Side-chain preferences at a minibinder interface with GTP cyclohydrolase I

The surface covered by the binder combines strand residues with loops that expose hydrophobic side chains and backbone groups available for hydrogen bonding. It belongs to GTP cyclohydrolase I from Flavobacteriaceae, and the binder is a helical protein of 92 residues. All structures and binding outcomes described here come from computation, not from measurement.

Target sequence: MTKLKETYKPIDLSESLIITVRFSETDPLGIVWHGNYIKYFEDGREAFGRKHGISYLDVEREGYATPIVKSVCEHKKMVRYGERLCIETHYIPSNVAKLIFQYFIYNEANELVCTGETVQVFISLKDNSLSLYKPKFFEEWEKQITSNR

Starting binder: GTEENLRSMRRITNALILAAAKLDQDLSKELYELLAVLRKAIDAADFDAIPEAFRELVEAVNELSPDERERFRDAAREMARVINREAERRAQ

Backbone model:
């Protein structure tokens, strides 16, 4: 089976978010506990969604929810309390009814400290059915962002 | 009864869709297409089409790697049981 590369539709749509690591996110040595990176992905994804009209609230307004069904996180470097992080969130086109984001997190020295990917599916709020085809609003959204690029 | 079996098939189909969503994009596309046929047959209560659509889905799942295939095991077994239960009920 031939696997298509993630970039066969070359849409380079991303947003960056700057956060500062909180004390509550670290262990006693001041190192970020690995589970908080999932929260950083959420922060980046929501910033992307609010900017581009695909936030959870935007999707809910269209009658859908987009729960996560897969999260991948790879840790490259330790991060400490008080560090400022840049969370780069990239939209990855899909040929099915999935919403895919990839994350690249950089420290102040512009070193990659973490990468990740999340996959969301669409659930109709009307009947709680999982979508097997892209919802119409999502197709229109993709068309809009592709045309504006 | 039949209606309860159809509701079970719909819920199990959701589990199969979630397993397919975790695959890479080409595999997800292939399985989503097969699942759409199965769900359409279930929604139409087309008891001739349901076993055929499910068999085609199982054939595709059997081509997956062992780790990928494992994600489908429990839901596929449960679907087979419900399909067989309905077939037995209809033969009475």

The binder's first helix lies against target Val69 and Leu130, and its second against target Ser94, Val96, Leu132 and Tyr133. Target Lys98 hydrogen-bonds to the turn between them. Each variant mutates the current lead, the best binder so far, beginning with the starting design.

1. With glutamate in place of Leu18 and leucine in place of Ala36, predicted binding strength shrinks sharply. In the lead, Leu18 rests on target Leu130, and Ala36 on target Leu132 and Tyr133. Charge beside a leucine may be costly, but the variant has no reliable modelled placement to confirm this.

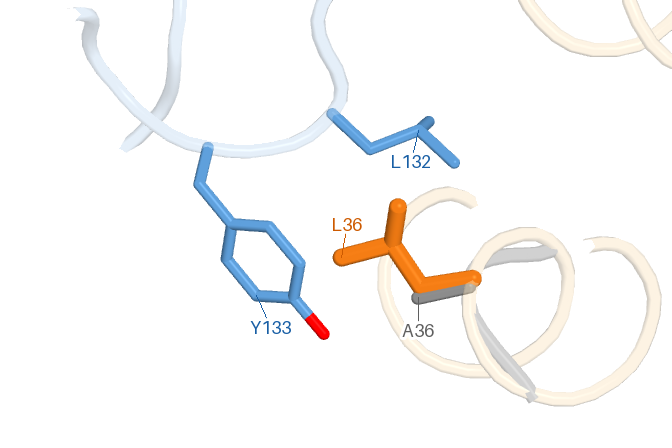
Leucine in place of Ala36, overlaid on the lead's pose near target Leu132 and Tyr133, with the old side chain gray, the new orange and target residues blue. Here and below, any dashes link polar atoms that lie close in one sampled model; the text goes by what most predictions agree on, which may be fewer bonds.

2. With tyrosine in place of Lys22 and leucine in place of Ala36, the binder is predicted to hold the target far less firmly. Lys22 ends the first helix against target Val69, where a rigid ring might fit poorly. No dependable complex emerges, and either mutation could be responsible.

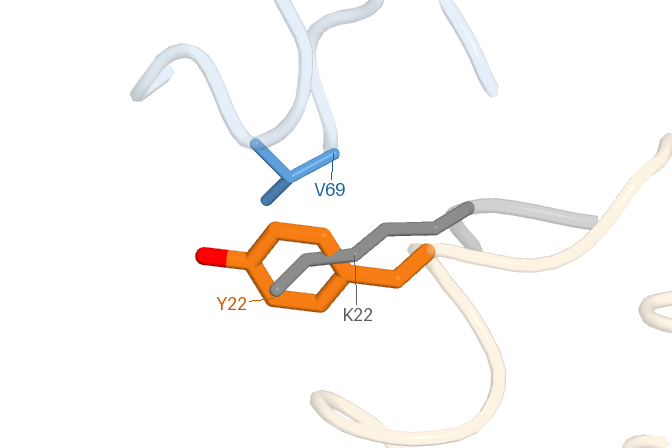
Tyrosine in place of Lys22, beside target Val69.

3. Per the model, valine in place of Leu18 with isoleucine in place of Tyr32 probably lowers affinity greatly. Tyr32 spans target Val96 and Leu132, while Leu18 covers target Leu130. Shorter side chains may reach this hydrophobic patch less well, although the variant's position is uncertain.

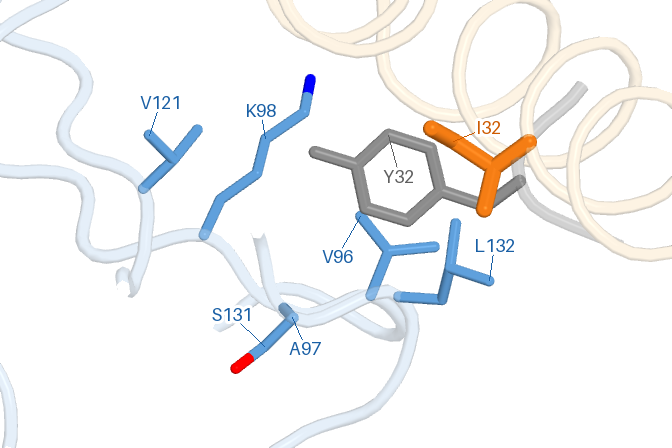
Isoleucine in place of Tyr32, near target Val96 and Leu132.

4. For phenylalanine in place of Leu18 and lysine in place of Ala21, binding is expected to be much weaker than the current lead's. The backbone of Ala21 hydrogen-bonds to target Lys98, so a lysine here could introduce crowding or charge repulsion. Without a credible docked structure, this cannot be separated from phenylalanine's effect.

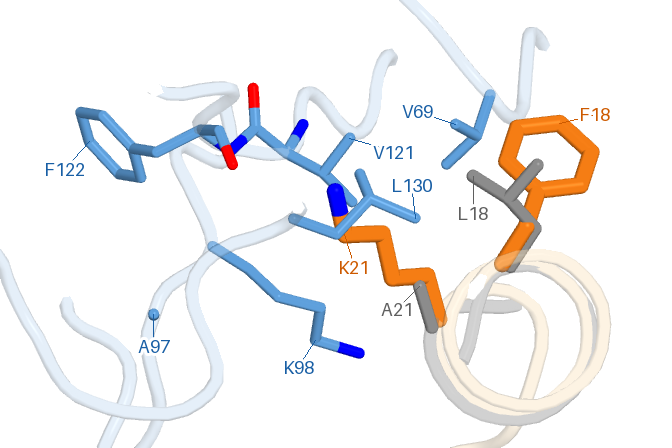
Lysine in place of Ala21 and phenylalanine in place of Leu18, overlaid on the lead's pose near target Lys98 and Leu130.

5. Tryptophan in place of Asp24, asparagine in place of Lys29 and alanine in place of Arg39 leave predicted binding greatly weakened. Asp24, in the turn, only grazes the target, whereas Lys29 contacts target Val96. Arg39 hydrogen-bonds to the backbone of target Leu130, which alanine's methyl group cannot do. The new contacts remain unresolved.

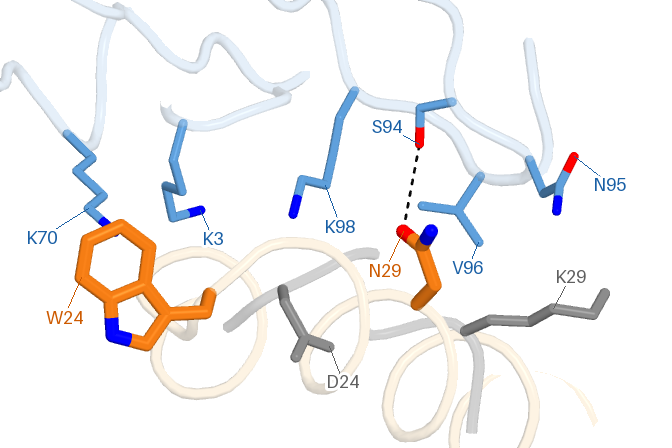
Asparagine in place of Lys29 and tryptophan in place of Asp24, near target Val96 and Lys98.

6. Here threonine in place of Ala36 and lysine in place of Arg39 are examined. Modelled binding is greatly diminished. Thr36 retains only target Tyr133, Lys39 loses the bond to target Leu130 and scarcely reaches target Leu132, and binder Leu35 also leaves that leucine. Positive charge alone seems insufficient to preserve arginine's contacts.

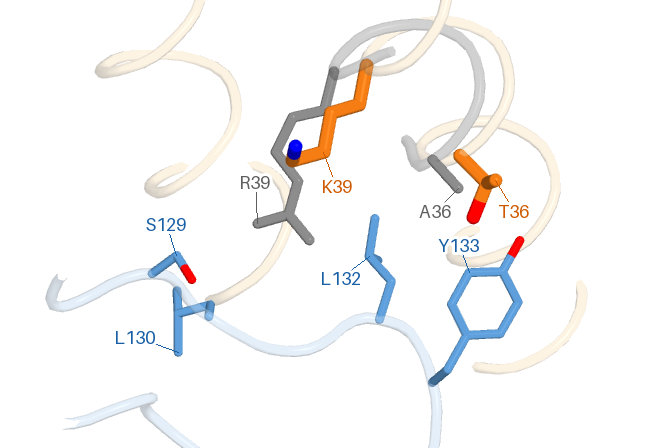
Threonine in place of Ala36 and lysine in place of Arg39, near target Leu130, Leu132 and Tyr133.

7. With valine in place of Lys29, glutamine in place of Arg39 and glutamine in place of Met79, computed binding strength falls steeply. Met79, in the fourth helix, has no consistent target contact. Losing arginine's reach to the target backbone is a plausible cause, but the variant cannot be placed reliably.

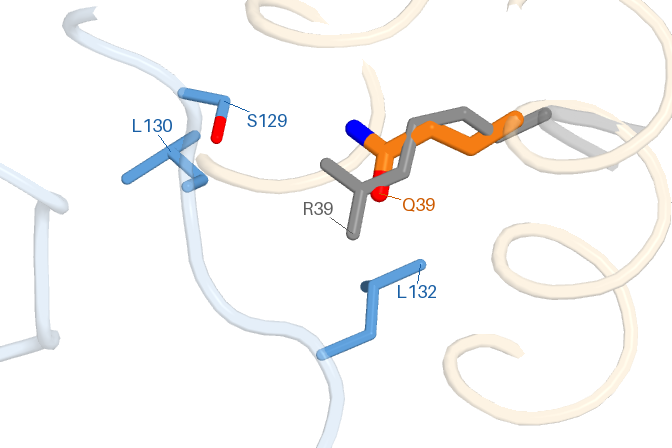
Glutamine in place of Arg39, near target Leu130 and Leu132.

8. With threonine in place of Leu18 and glutamine in place of Lys22, the binder is predicted to hold the target more firmly. Position 18 shifts its contact from target Leu130 to Val69. Gln22 still lies against target Val69 but also hydrogen-bonds to its backbone, and gains packing and a backbone hydrogen bond with target Lys70. Binder Asn14 additionally bonds to the backbones of target Asn128 and Leu130. Amides suit exposed backbone, which may explain the gain. Both mutations are carried forward in the current lead.

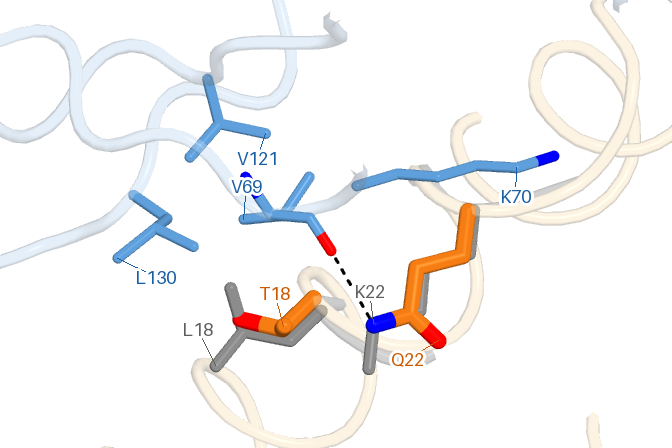
Glutamine in place of Lys22 and threonine in place of Leu18, near target Val69, Lys70 and Leu130.

9. Per the model, tryptophan in place of Tyr32 with alanine in place of Leu35 probably lowers affinity. The larger ring adds contacts with target Ala97, Val121 and Leu130 and bonds to the backbone of target Leu132, while binder Lys40 bonds to target Tyr133. However, position 35 loses target Leu132, and binder Asn14 loses both hydrogen bonds and its packing on target Leu130. These losses apparently outweigh the gains.

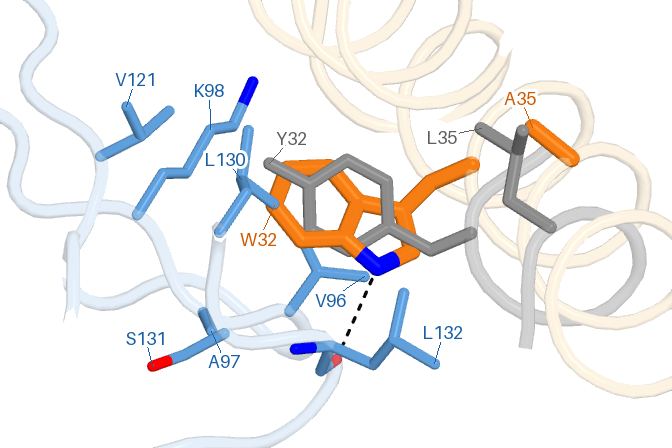
Tryptophan in place of Tyr32 and alanine in place of Leu35, near target Val96, Val121 and Leu132.

10. For aspartate in place of Ala21, tyrosine in place of Lys29 and glutamate in place of Ala36, expected binding is far weaker than the current lead's. The original residues meet target Lys98, Val96 and Tyr133, respectively. Aspartate might in principle pair with the lysine, but no trustworthy complex results.

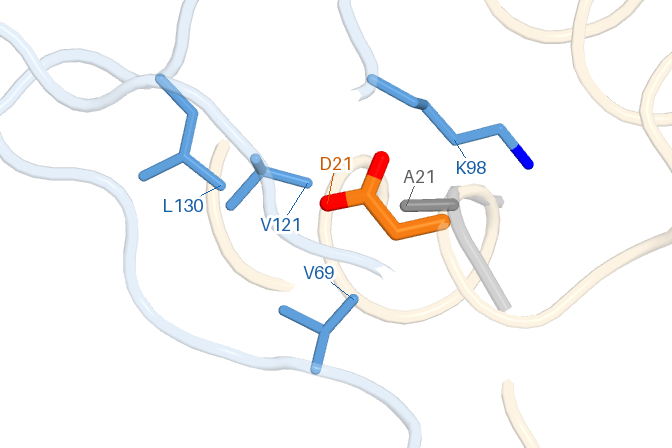
Aspartate in place of Ala21, overlaid on the lead's pose near target Val69 and Lys98.

11. Arginine in place of Ala21 and tryptophan in place of Tyr32 leave predicted binding severely weakened. The binding geometry is now uncertain. Since Trp32 is compatible with a defined interface in variant 9, suspicion falls on the long, cationic arginine beside target Lys98.

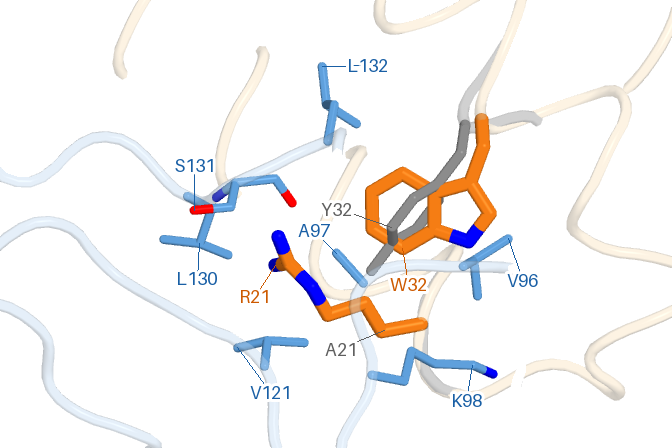
Tryptophan in place of Tyr32 and arginine in place of Ala21, overlaid on the lead's pose near target Lys98 and Leu132.

12. Here leucine in place of Ile17, threonine in place of Ala21 and glycine in place of Asp26 are examined. Modelled binding is much diminished, with no settled placement. Ile17 contacts target Leu130 and Leu132, while Asp26 has no regular target partner. Altered packing, crowding at position 21 or a helix loosened by glycine could each contribute.

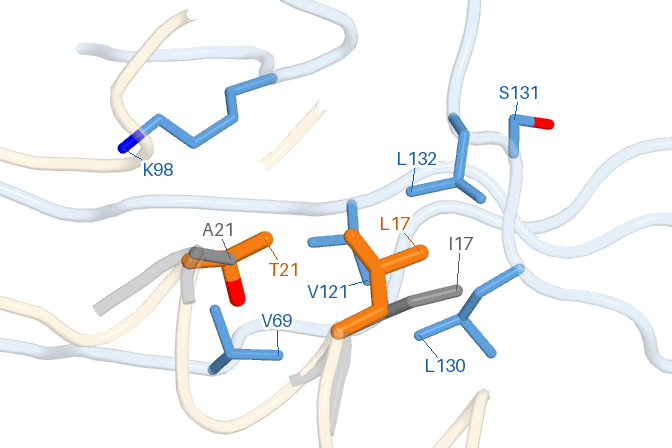
Leucine in place of Ile17 and threonine in place of Ala21, overlaid on the lead's pose near target Lys98, Leu130 and Leu132.

13. With serine in place of Ala36 and phenylalanine in place of Arg39, predicted binding strength shrinks. Ser36 trades packing for a hydrogen bond with target Tyr133. Phe39 still covers target Leu132, but its ring cannot replace the bond to target Leu130, and binder Leu35 loses its contact. The new bond seems inadequate compensation.

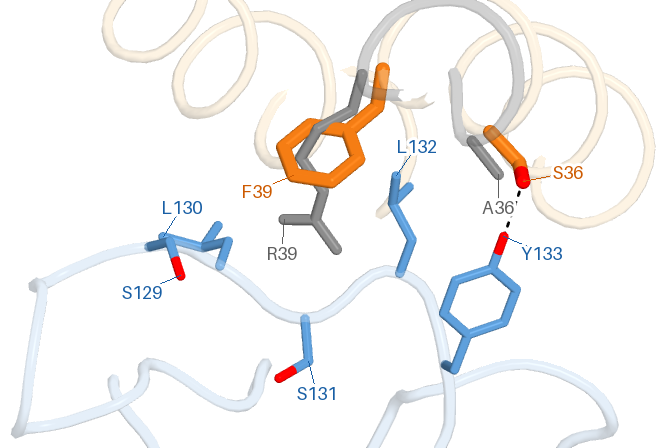
Phenylalanine in place of Arg39 and serine in place of Ala36, near target Leu130, Leu132 and Tyr133.

14. With threonine in place of Asn14 and arginine in place of Gln22, the modelled binder holds the target far less firmly. Thr14 loses the backbone bonds to target Asn128 and Leu130, and Arg22 keeps target Val69 but loses Lys70. Binder Leu35 also disengages. The two amides appear better matched to these sites.

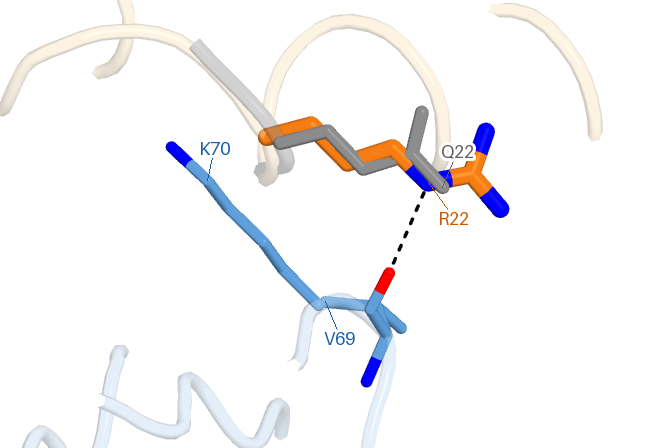
Arginine in place of Gln22, beside target Val69 and Lys70.

15. Per the model, valine in place of Ala21, histidine in place of Gln25 and tryptophan in place of Arg39 probably lower affinity greatly. In the lead, Gln25 bonds to target Ser94 and the backbone of target Pro93. Three hydrogen-bonding positions change together, and no reliable structure distinguishes their effects.

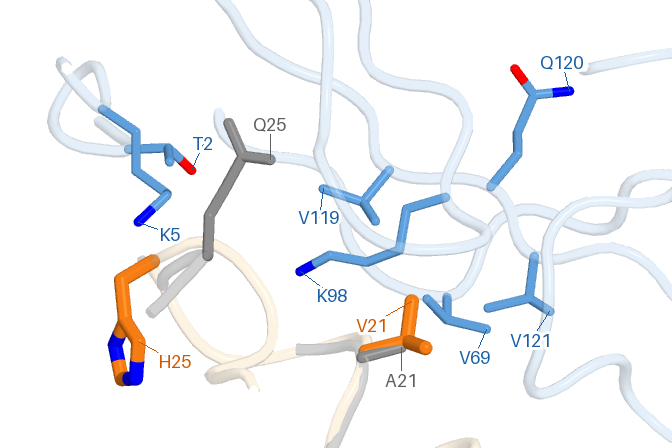
Histidine in place of Gln25 and valine in place of Ala21, overlaid on the lead's pose near target Val69 and Lys98.

16. For serine in place of Asp26 and glycine in place of Ala36, expected binding is much weaker than the current lead's. Position 26 stays off the interface, while Gly36 loses target Tyr133 and only brushes target Leu132. Removing the methyl group may cost both packing and helix stability.

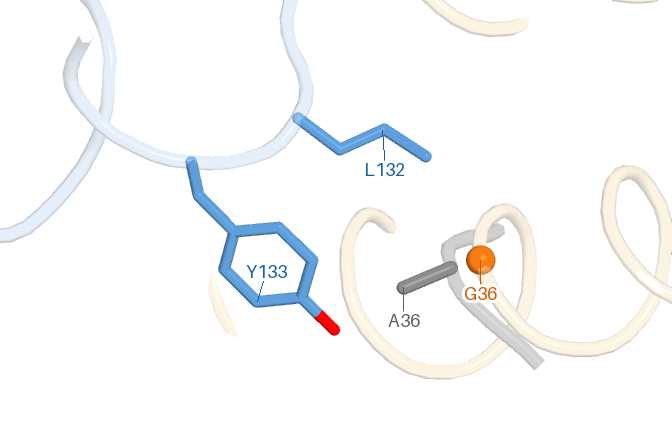
Glycine in place of Ala36, near target Leu132 and Tyr133.

17. Phenylalanine in place of Ile17, asparagine in place of Gln25 and glutamate in place of Asp26 leave predicted binding greatly weakened. Asn25 bonds to target Ser94 and Lys98 but loses Pro93, and Glu26 bonds to target Asn95. Meanwhile, binder Phe17 and Leu35 lose target Leu132, binder Tyr32 loses target Val96, and binder Asn14 loses its bond to target Leu130. New polar contacts apparently cannot offset the eroded packing.

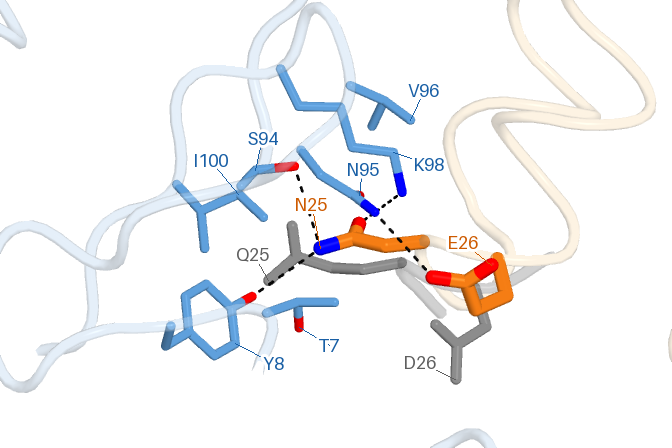
Asparagine in place of Gln25 and glutamate in place of Asp26, near target Ser94, Asn95 and Lys98.

18. Here glutamate in place of Gln25, glutamate in place of Asp26 and isoleucine in place of Ala36 are examined. Modelled binding is enhanced. Glu25 gives up target Pro93 and Ile100, but keeps target Ser94, bonds to the backbone of target Asn95 and forms a salt bridge with target Lys98. Ile36 reaches target Leu132 as well as Tyr133. Glu26 makes no consistent contact, and binder Gln22 loses its packing on target Lys70. Charge pairing and fuller hydrophobic coverage may both contribute, though neither is isolated. All three mutations are retained.

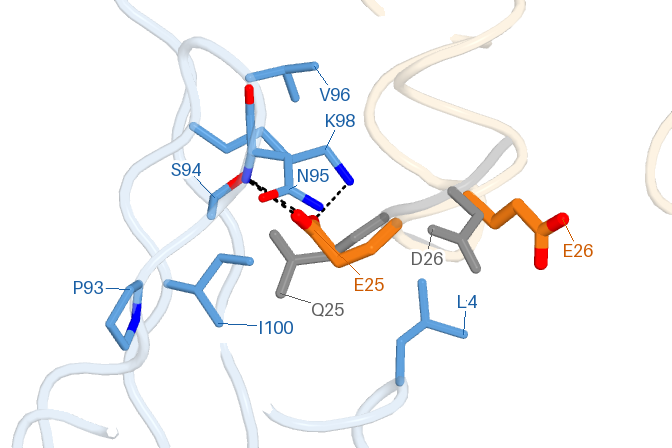
Glutamate in place of both Gln25 and Asp26, near target Ser94, Asn95 and Lys98.

Variant 18 is the best design overall, carrying Thr18, Gln22, Glu25, Glu26 and Ile36. Its interface is confidently modelled, and its predicted binding is far better than the starting design's.

Final binder: GTEENLRSMRRITNALITAAAQLDEELSKELYELLIVLRKAIDAADFDAIPEAFRELVEAVNELSPDERERFRDAAREMARVINREAERRAQ

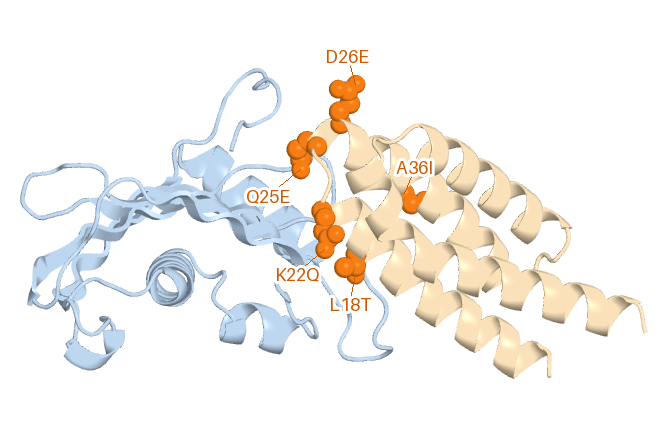
The final complex, with the target pale blue, the binder pale orange and side chains that differ from the start as orange spheres.

The predictions favor a hydrophobic centre bordered by polar contacts. Binder Ile17, Tyr32, Leu35 and Ile36 supply aliphatic and aromatic cover for target Val96, Leu130, Leu132 and Tyr133, while the small Thr18 meets target Val69. Around them, amides at binder positions 14 and 22 and arginine at 39 engage the target backbone, and glutamate at 25 complements target Lys98.

The predictions disfavor enlarging binder Ala21, replacing Arg39, or putting glycine or a polar residue at position 36, although each was tested only alongside other mutations. Hydrophobicity at 36 is no guarantee, since both leucine variants fare poorly. Added bulk or hydrogen bonds appear unprofitable when they cost Asn14 its bonds to the target backbone or reduce the packing around target Leu132.